# Designing a minibinder against molybdenum cofactor biosynthesis protein B

The site on molybdenum cofactor biosynthesis protein B posed a mixed chemical problem. Its helices presented leucine, methionine and phenylalanine side chains next to glutamates and arginines, so a binder had to cover nonpolar surface without stranding the charged groups around it. All structures and binding outcomes here came from computation, and none was measured in an experiment.

Target sequence: MNDATAADAHLAAAPKRVAAAVLTISDTRTPATDASGDYLEARLTAAGHRVVARRLVRDEAEAIRGAFAALFAAGAQVVLSTGGTGIAGRDVTVPVVEALLKKPLPGFGELFRMLSYREVGGAAMLSRAVGGLADGGLIFALPGSRNAVQTAWEGLLRDQLGHLVYEVFRQGQPE

Starting binder, 65 residues: SLQPGFDLPEIKIILKFMLSVYGDRVKFTDSQYQELLDYIMKNREKLTVNDIFKVFYEYAEKFKQ

Predicted complex (target, then binder):
Amino acid sequence: MNDATAADAHLAAAPKRVAAAVLTISDTRTPATDASGDYLEARLTAAGHRVVARRLVRDEAEAIRGAFAALFAAGAQVVLSTGGTGIAGRDVTVPVVEALLKKPLPGFGELFRMLSYREVGGAAMLSRAVGGLADGGLIFALPGSRNAVQTAWEGLLRDQLGHLVYEVFRQGQPE
Amino acid sequence: SLQPGFDLPEIKIILKFMLSVYGDRVKFTDSQYQELLDYIMKNREKLTVNDIFKVFYEYAEKFKQ
């Protein structure tokens, strides 16, 4: 066996609270109808993180780039976005985010699809997600559905977000 | 909710993600990686994704020494 108690204390010297932001990317949602953005904000707050800003922008590349920049300037260490990740002509989030990343996390999309497959089966093949470190901080870009943001939150982010932010930021530092 | 019981390819996807998070800060020899993988496979019926993350952290610290 191992010294699970000692290792737990060593690894998880209290989960870090992070400054986070939520970005909804949609041509159709309004603040009143943005269930996925509401979910992410509520869950970030419930987990003890600080939601420093929240934005809703249309599926347009410059609007998306500008929103990420503004959210990082507002102090976010991580931005969780929802929407624009499909394959339609207006779904531009994935290529926009990929161009912003200095250090991609290529396994994030694979892991997200794996978890989505366990919940919804073959429909998961259409699920695109991307994560990584941009100049201003960490991005996790998720599909627009409430189910998708719940899958990402419960499966990947809820218990690990602070640690992920900490470890990924360290990749960009000398040592 | 999240269910344990991941198969070998699924566990490798989880480990690939964790290695990408750590980048160059974590380097397992082939033997060390296999030791981690064997442990997870042996206990797979009890380990969620988050449990596998914790095991990864423990092994990363263990192998620094």

The binder met the site mainly through its N-terminal loop and helices 1 and 3. Each mutant was built on, and compared with, the parent sequence, meaning the best design up to that point. Substitutions always refer to the binder.

## 1. F17A, Y22W, E58K, E61K

F17 lay among target L105, G107, F108, L111 and L164, while Y22 hydrogen-bonded to target H163. E58 and E61 touched target A7 and H10, respectively. The mutant came out far behind in the prediction and was dropped. It had no reliable pose. Removing the F17 ring probably left a nonpolar hollow unfilled, though the other substitutions could have contributed.

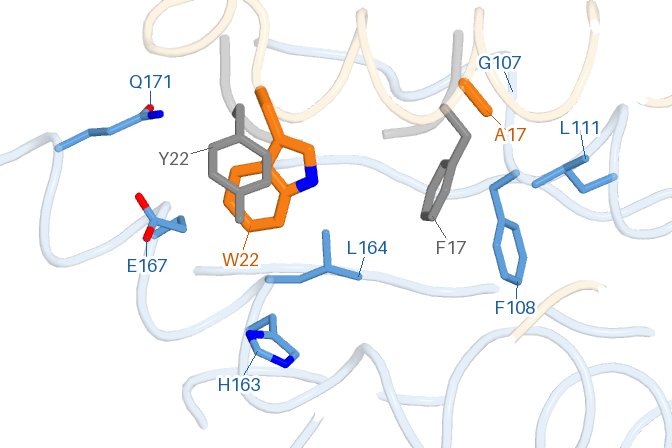
F17A and Y22W near target F108, L111, H163 and E167, with old side chains gray, new ones orange and target residues blue. Throughout, dashed lines are the polar contacts of just the one model drawn; the description keeps to bonds found in a majority of the models.

## 2. E58L

E58, on helix 3, rested against target A7. Predicted affinity was essentially unchanged, and the parent sequence stayed. The leucine touched target D3 instead, apparently trading one peripheral contact for another.

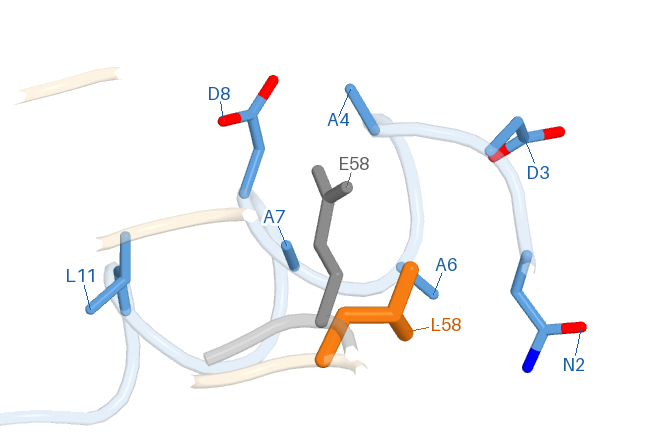
E58L beside target D3 and A7.

## 3. F6W, F17V, Y22K, Y57T

F6 covered target M114, L115 and R118, F17 sat in its nonpolar patch, and Y22 and Y57 both contacted target H163. The result was a large predicted loss, so the mutant was discarded. No dependable complex emerged. Three aromatic rings had gone and another had grown, leaving no way to single out a cause.

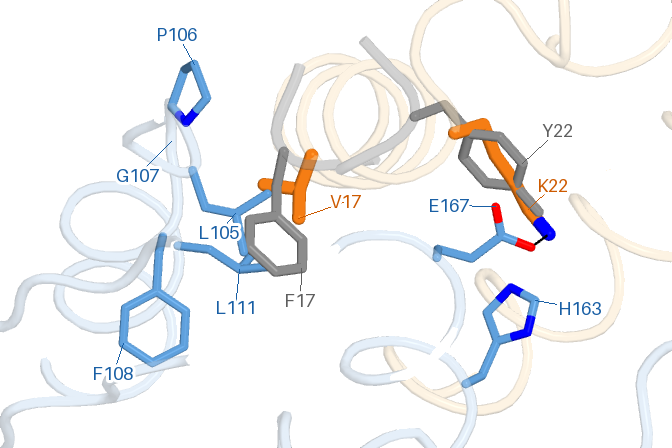
F17V and Y22K near target F108, L111, H163 and E167.

## 4. S20E

S20, on helix 1, lay against target L105 and P106, and its backbone hydrogen-bonded to target Q171. The mutant was predicted to bind more tightly and became the parent sequence. E20 kept those contacts and added a hydrogen bond to the backbone of target G107. The longer side chain probably brought its carboxylate within reach of an amide NH that serine could not engage.

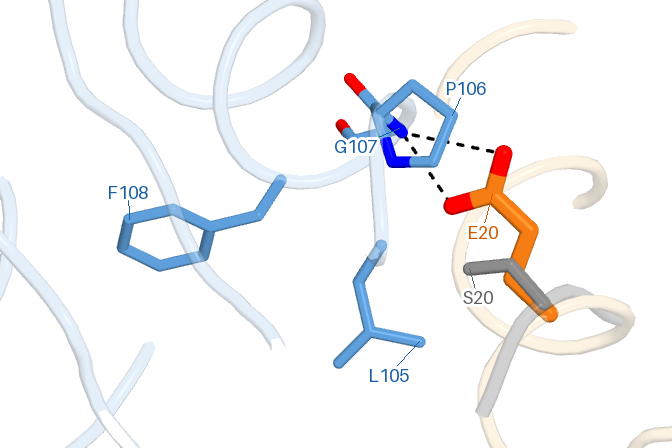
S20E beside target L105, P106 and G107.

## 5. L2Q, P4Y, V21I, F53Y

L2 touched target E154 and G155, and the P4 backbone bonded to target R118. V21 contacted target L164 and E167, and F53 leaned on target Q160. Predicted affinity was higher, and all four substitutions were carried forward.

I21 additionally reached target L105 and V168, and Y53 hydrogen-bonded to the backbone of target L156. Y4 kept the backbone bond, Q2 made little contact, and the unchanged Q3 now bonded to target L115 and R118. Fuller packing at 21 and the hydroxyl at 53 were plausible contributors, but neither was tested alone.

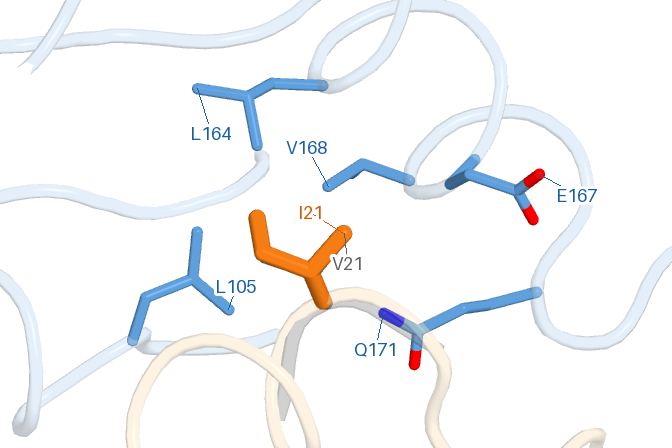
V21I among target L105, L164, E167 and V168.

## 6. Q3W, I13R, I21T, Y53V

Q3 bonded to target L115 and R118, I13 lay on target E110 and L111, I21 nestled against target L164, and Y53 bonded to target L156. The mutant was predicted to bind far more weakly and was set aside. Its placement was too uncertain to give contacts. Putting polar side chains at 13 and 21 may have spoiled the nonpolar face of helix 1.

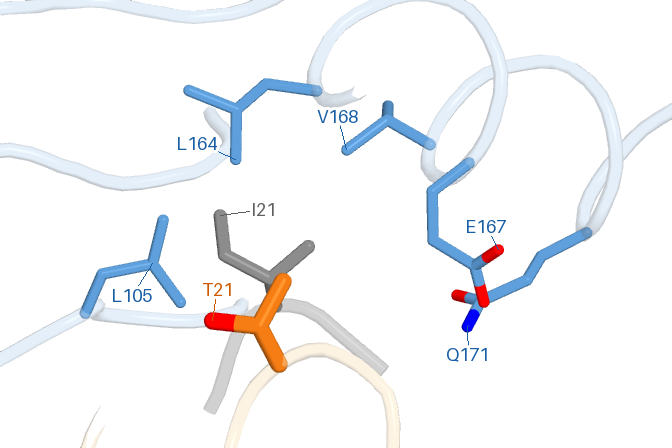
I21T near target L105, L164 and V168.

## 7. Q65H

The C-terminal Q65 only grazed target D3 and A6. This mutant came out behind in the prediction and was not kept. H65 held no steady contact, and binder N50 lost its packing with target Q160. These small differences did not clearly explain the result.

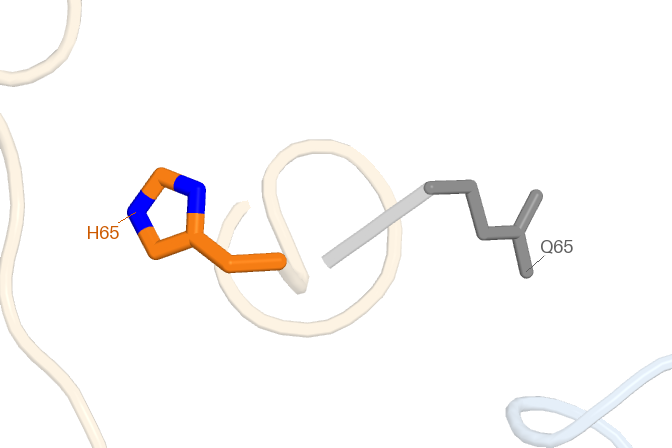
Q65H with the old binder laid onto the new pose and no target residue close enough to be drawn.

## 8. Q3P

Q3 hydrogen-bonded to target R118 and the backbone of target L115. Predicted affinity was lower, so the parent sequence stood. Proline only brushed these residues. Binder Q2 gained a bond to target D159, but Y53 lost its bond to target L156 and N50 lost packing. In this setting, the loss may have involved helix 3 as well as the loop.

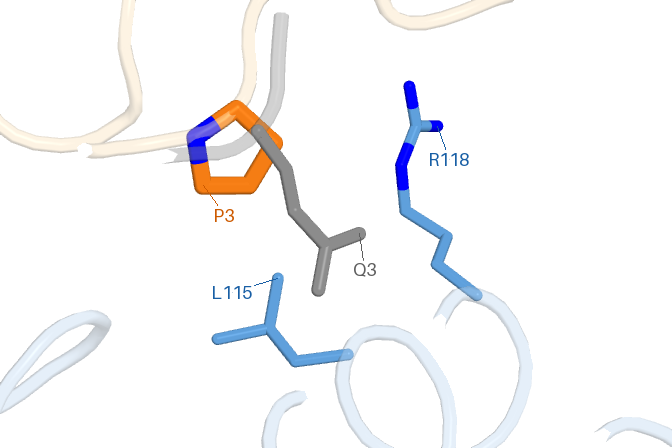
Q3P beside target L115 and R118.

## 9. Q3H, I14L, Y53L

Q3 and Y53 made the bonds just described, while I14 touched target L111 and M114. The prediction was about level with the parent sequence, which was retained. L14 kept the same partners, whereas H3 and L53 packed without hydrogen bonding. Binder N50 gained bonds to target D159 and Q160, perhaps compensating. The original bonds at 3 and 53 therefore seemed dispensable here.

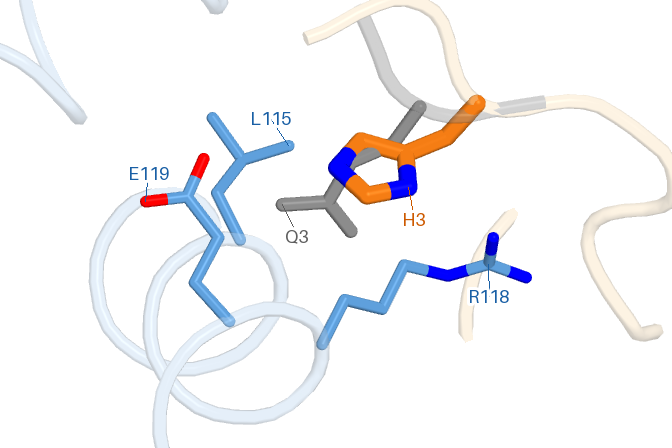
Q3H near target L115, R118 and E119.

## 10. S1Y, V49A, Y53H, E61H

S1 skimmed target E154, and V49 sat loosely by target M114, L115, G155 and L156. Y53 bonded to target L156, and E61 touched target A7 and H10. A large predicted loss ruled this mutant out. Y1 and A49 made only faint contact, H53 bonded to target Q160 instead, and H61 touched target D8. A smaller residue at 49 and a more polar ring at 53 may have left the nearby leucines poorly covered.

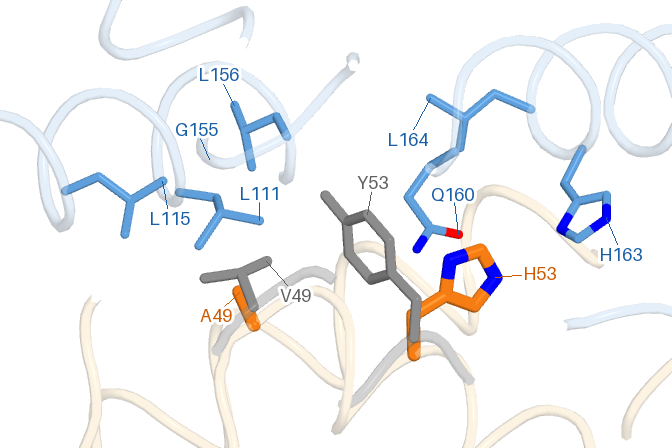
Y53H and V49A near target L115, G155, L156 and Q160.

## 11. Y57R

Y57 lay against target L11 and H163 and hydrogen-bonded to target Q160. Predicted affinity hardly moved, and the substitution was not adopted. Arginine kept the Q160 bond and H163 packing but lost L11, while binder Y22 lost its bond to H163. A long stem with a hydrogen-bonding tip apparently served about as well as tyrosine.

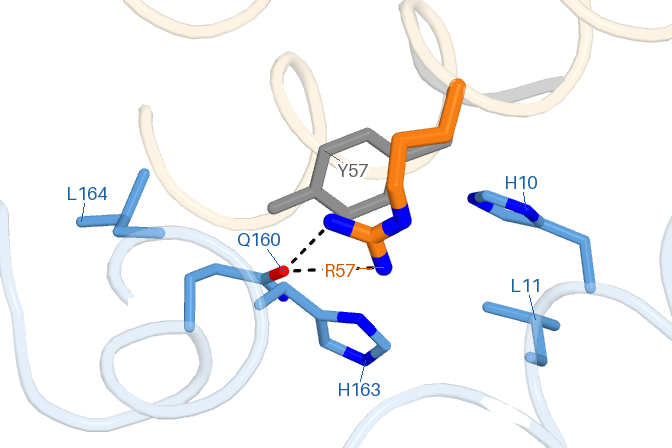
Y57R near target L11, Q160 and H163.

## 12. Q3P, V49I, Y57R

Q3 bonded to target L115 and R118, V49 made only glancing contact, and Y57 engaged target L11, Q160 and H163. The combination came out ahead in the prediction and became the parent sequence.

I49 packed against target L111, L115 and G155, P3 rested on target R118, and R57 held target Q160 and H163. The pose shifted, letting binder Q2 and N50 bond to the backbone of target E154 and Y22 reach target L11. Alone, Q3P had been a predicted loss and Y57R neutral. That pointed to isoleucine's extra carbon filling a gap, although the substitutions may have worked together.

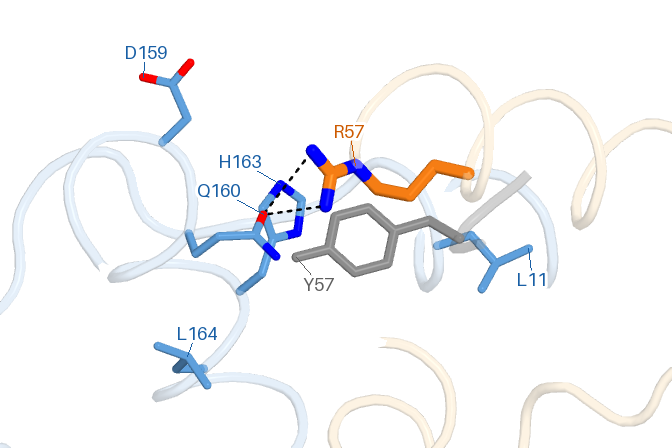
Y57R beside target L11, Q160 and H163.

## 13. K16M, Y22K, Y53F

K16 formed a salt bridge with target E110. Y22 and Y53 now hydrogen-bonded to the backbones of target L11 and G155, respectively. Predicted affinity was much lower, and the mutant was rejected. In a shifted pose, M16 and F53 only packed, while K22 left L11 and formed a salt bridge with target E167. The new ion pair apparently could not offset the lost polar bonds and ring packing.

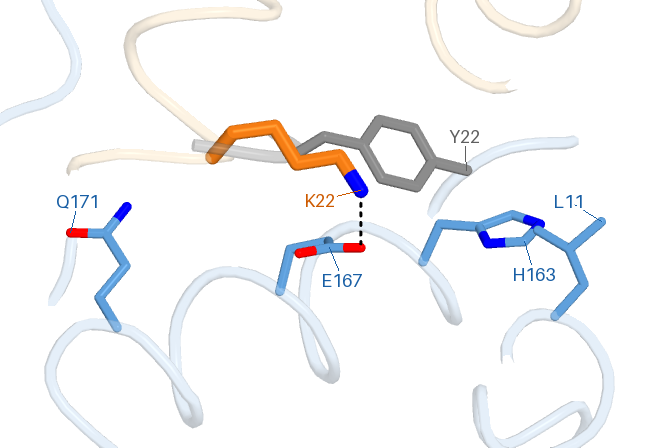
Y22K near target L11, H163 and E167.

## 14. G5N

G5, in the N-terminal loop, bonded to target R118 through its backbone. There was no appreciable predicted gain or loss, so glycine stayed. N5 made the same bond, as expected of an interaction that needs no side chain.

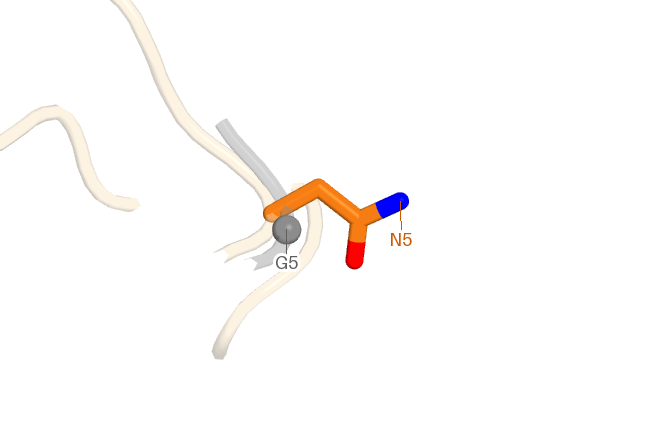
G5N, with no target residue close enough to be drawn.

## 15. G5E, I14V, G23Y

G5 held its backbone bond to target R118, I14 lay on target M114, and G23 just reached target Q171. This mutant fell far behind in the prediction and went no further. E5 kept the bond and Y23 packed against Q171, but V14 scarcely reached target L111 and M114. Binder Q2 and Y4 also lost hydrogen bonds. Shortening residue 14 may have loosened the interface, and replacing both glycines may have strained the loops.

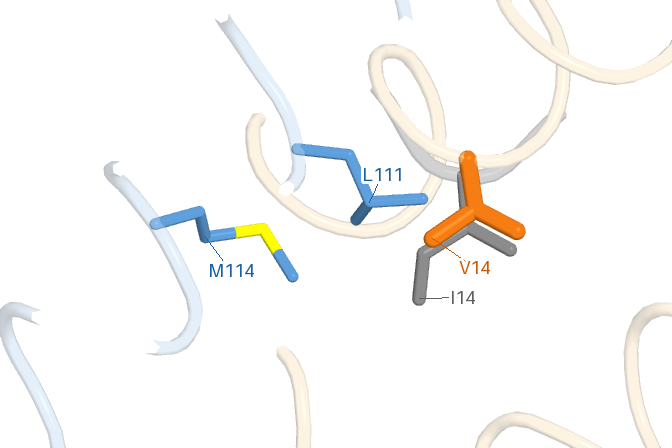
I14V beside target L111 and M114.

## 16. E10K, F17T, K64F

E10 lay on target M114 and formed a salt bridge with target R118. F17 covered target G107, F108 and L111, and K64 touched target L11. Binding was predicted to be far weaker, leaving the parent sequence in place. No trustworthy pose was found. Lysine would be expected to repel R118, and threonine would be small and polar for the F17 site.

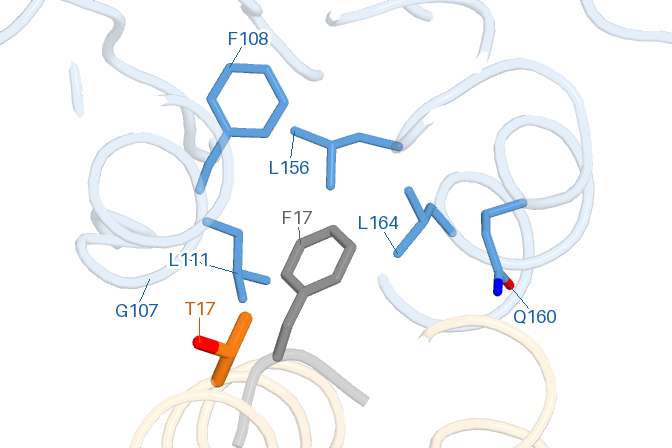
F17T near target G107, F108 and L111.

## 17. E20S, I21V, Y53F, R57Y

These substitutions restored the starting residues at four positions. E20 and Y53 bonded to the backbones of target G107 and G155, I21 touched target L164 and E167, and R57 engaged target Q160 and H163. The result was a predicted loss, and the reversions were not kept. The pose shifted, with V21 and Y57 keeping their partners but S20 and F53 lacking those backbone bonds. Losing the G107 bond probably contributed, given the earlier result for S20E alone.

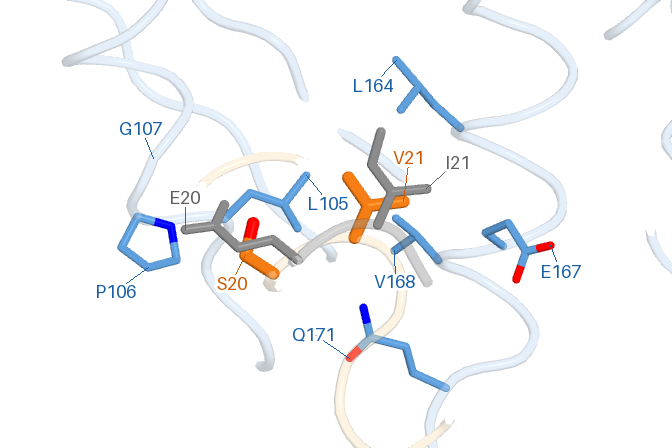
I21V and E20S near target L105, P106, G107 and L164.

## 18. Q2N, E10P, F17I, E61H

Q2 bonded to the backbone of target E154, and E10 paired with target R118. F17 lay against target F108 and L111, and E61 sat near the like-charged target D8. The mutant came out far behind in the prediction and was discarded. It gave no credible binding arrangement. Proline removed the salt bridge and may have distorted helix 1, while isoleucine may have fitted poorly in place of a flat ring.

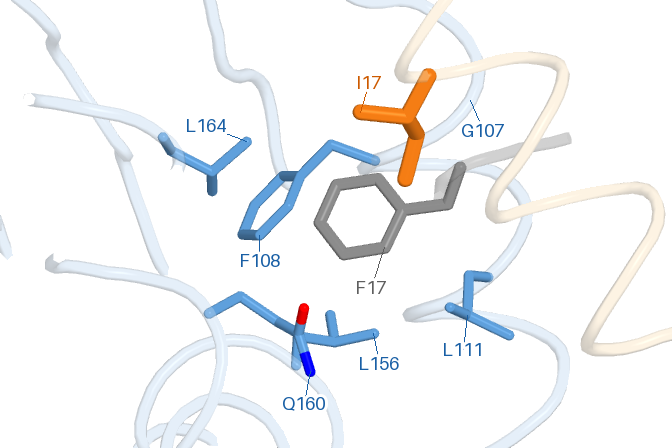
F17I near target G107, F108 and L111.

## The best design and what the predictions favored

Mutant 12 was the best overall, with a confidently modelled interface and much higher predicted affinity than the start. It carried L2Q, Q3P, P4Y, S20E, V21I, V49I, F53Y and Y57R.

Final sequence: SQPYGFDLPEIKIILKFMLEIYGDRVKFTDSQYQELLDYIMKNREKLTINDIYKVFREYAEKFKQ

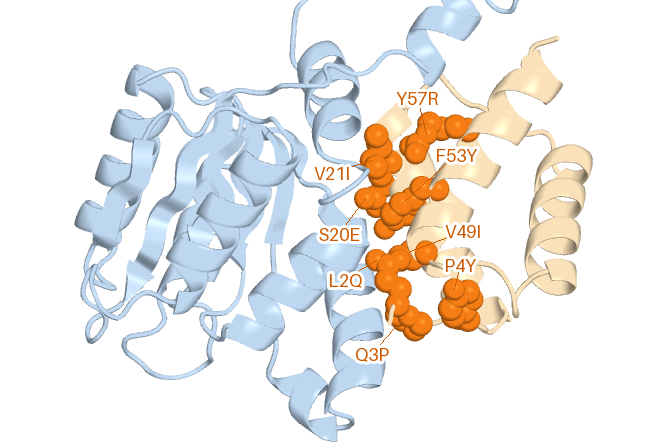
The final complex, with the target pale blue, the binder pale orange and side chains that differ from the start as orange spheres.

The predictions favored a well-filled nonpolar center. Binder F6, I13, I14, F17 and I49 covered the target surface around F108, L111, M114 and L115, and I21 met target L164. Every mutant lacking F17 lost a reliable pose, although each carried other substitutions too.

Around that center, they favored polar side chains with specific partners. Glutamate at 20, which reached the target G107 backbone, was the only substitution to give a predicted gain alone. Binder E10 and K16 paired with target R118 and E110, and tyrosines at 22 and 53 combined packing with bonds to the target backbone. Position 57 accepted tyrosine or arginine against target Q160, and positions 5 and 58 each tolerated a single substitution.

The changes to avoid, all inferred from combined mutants with large predicted losses, were replacing F17, shrinking residues 14 or 49, making 13 or 21 polar, removing the acid at 10 and giving up the tyrosine at 22.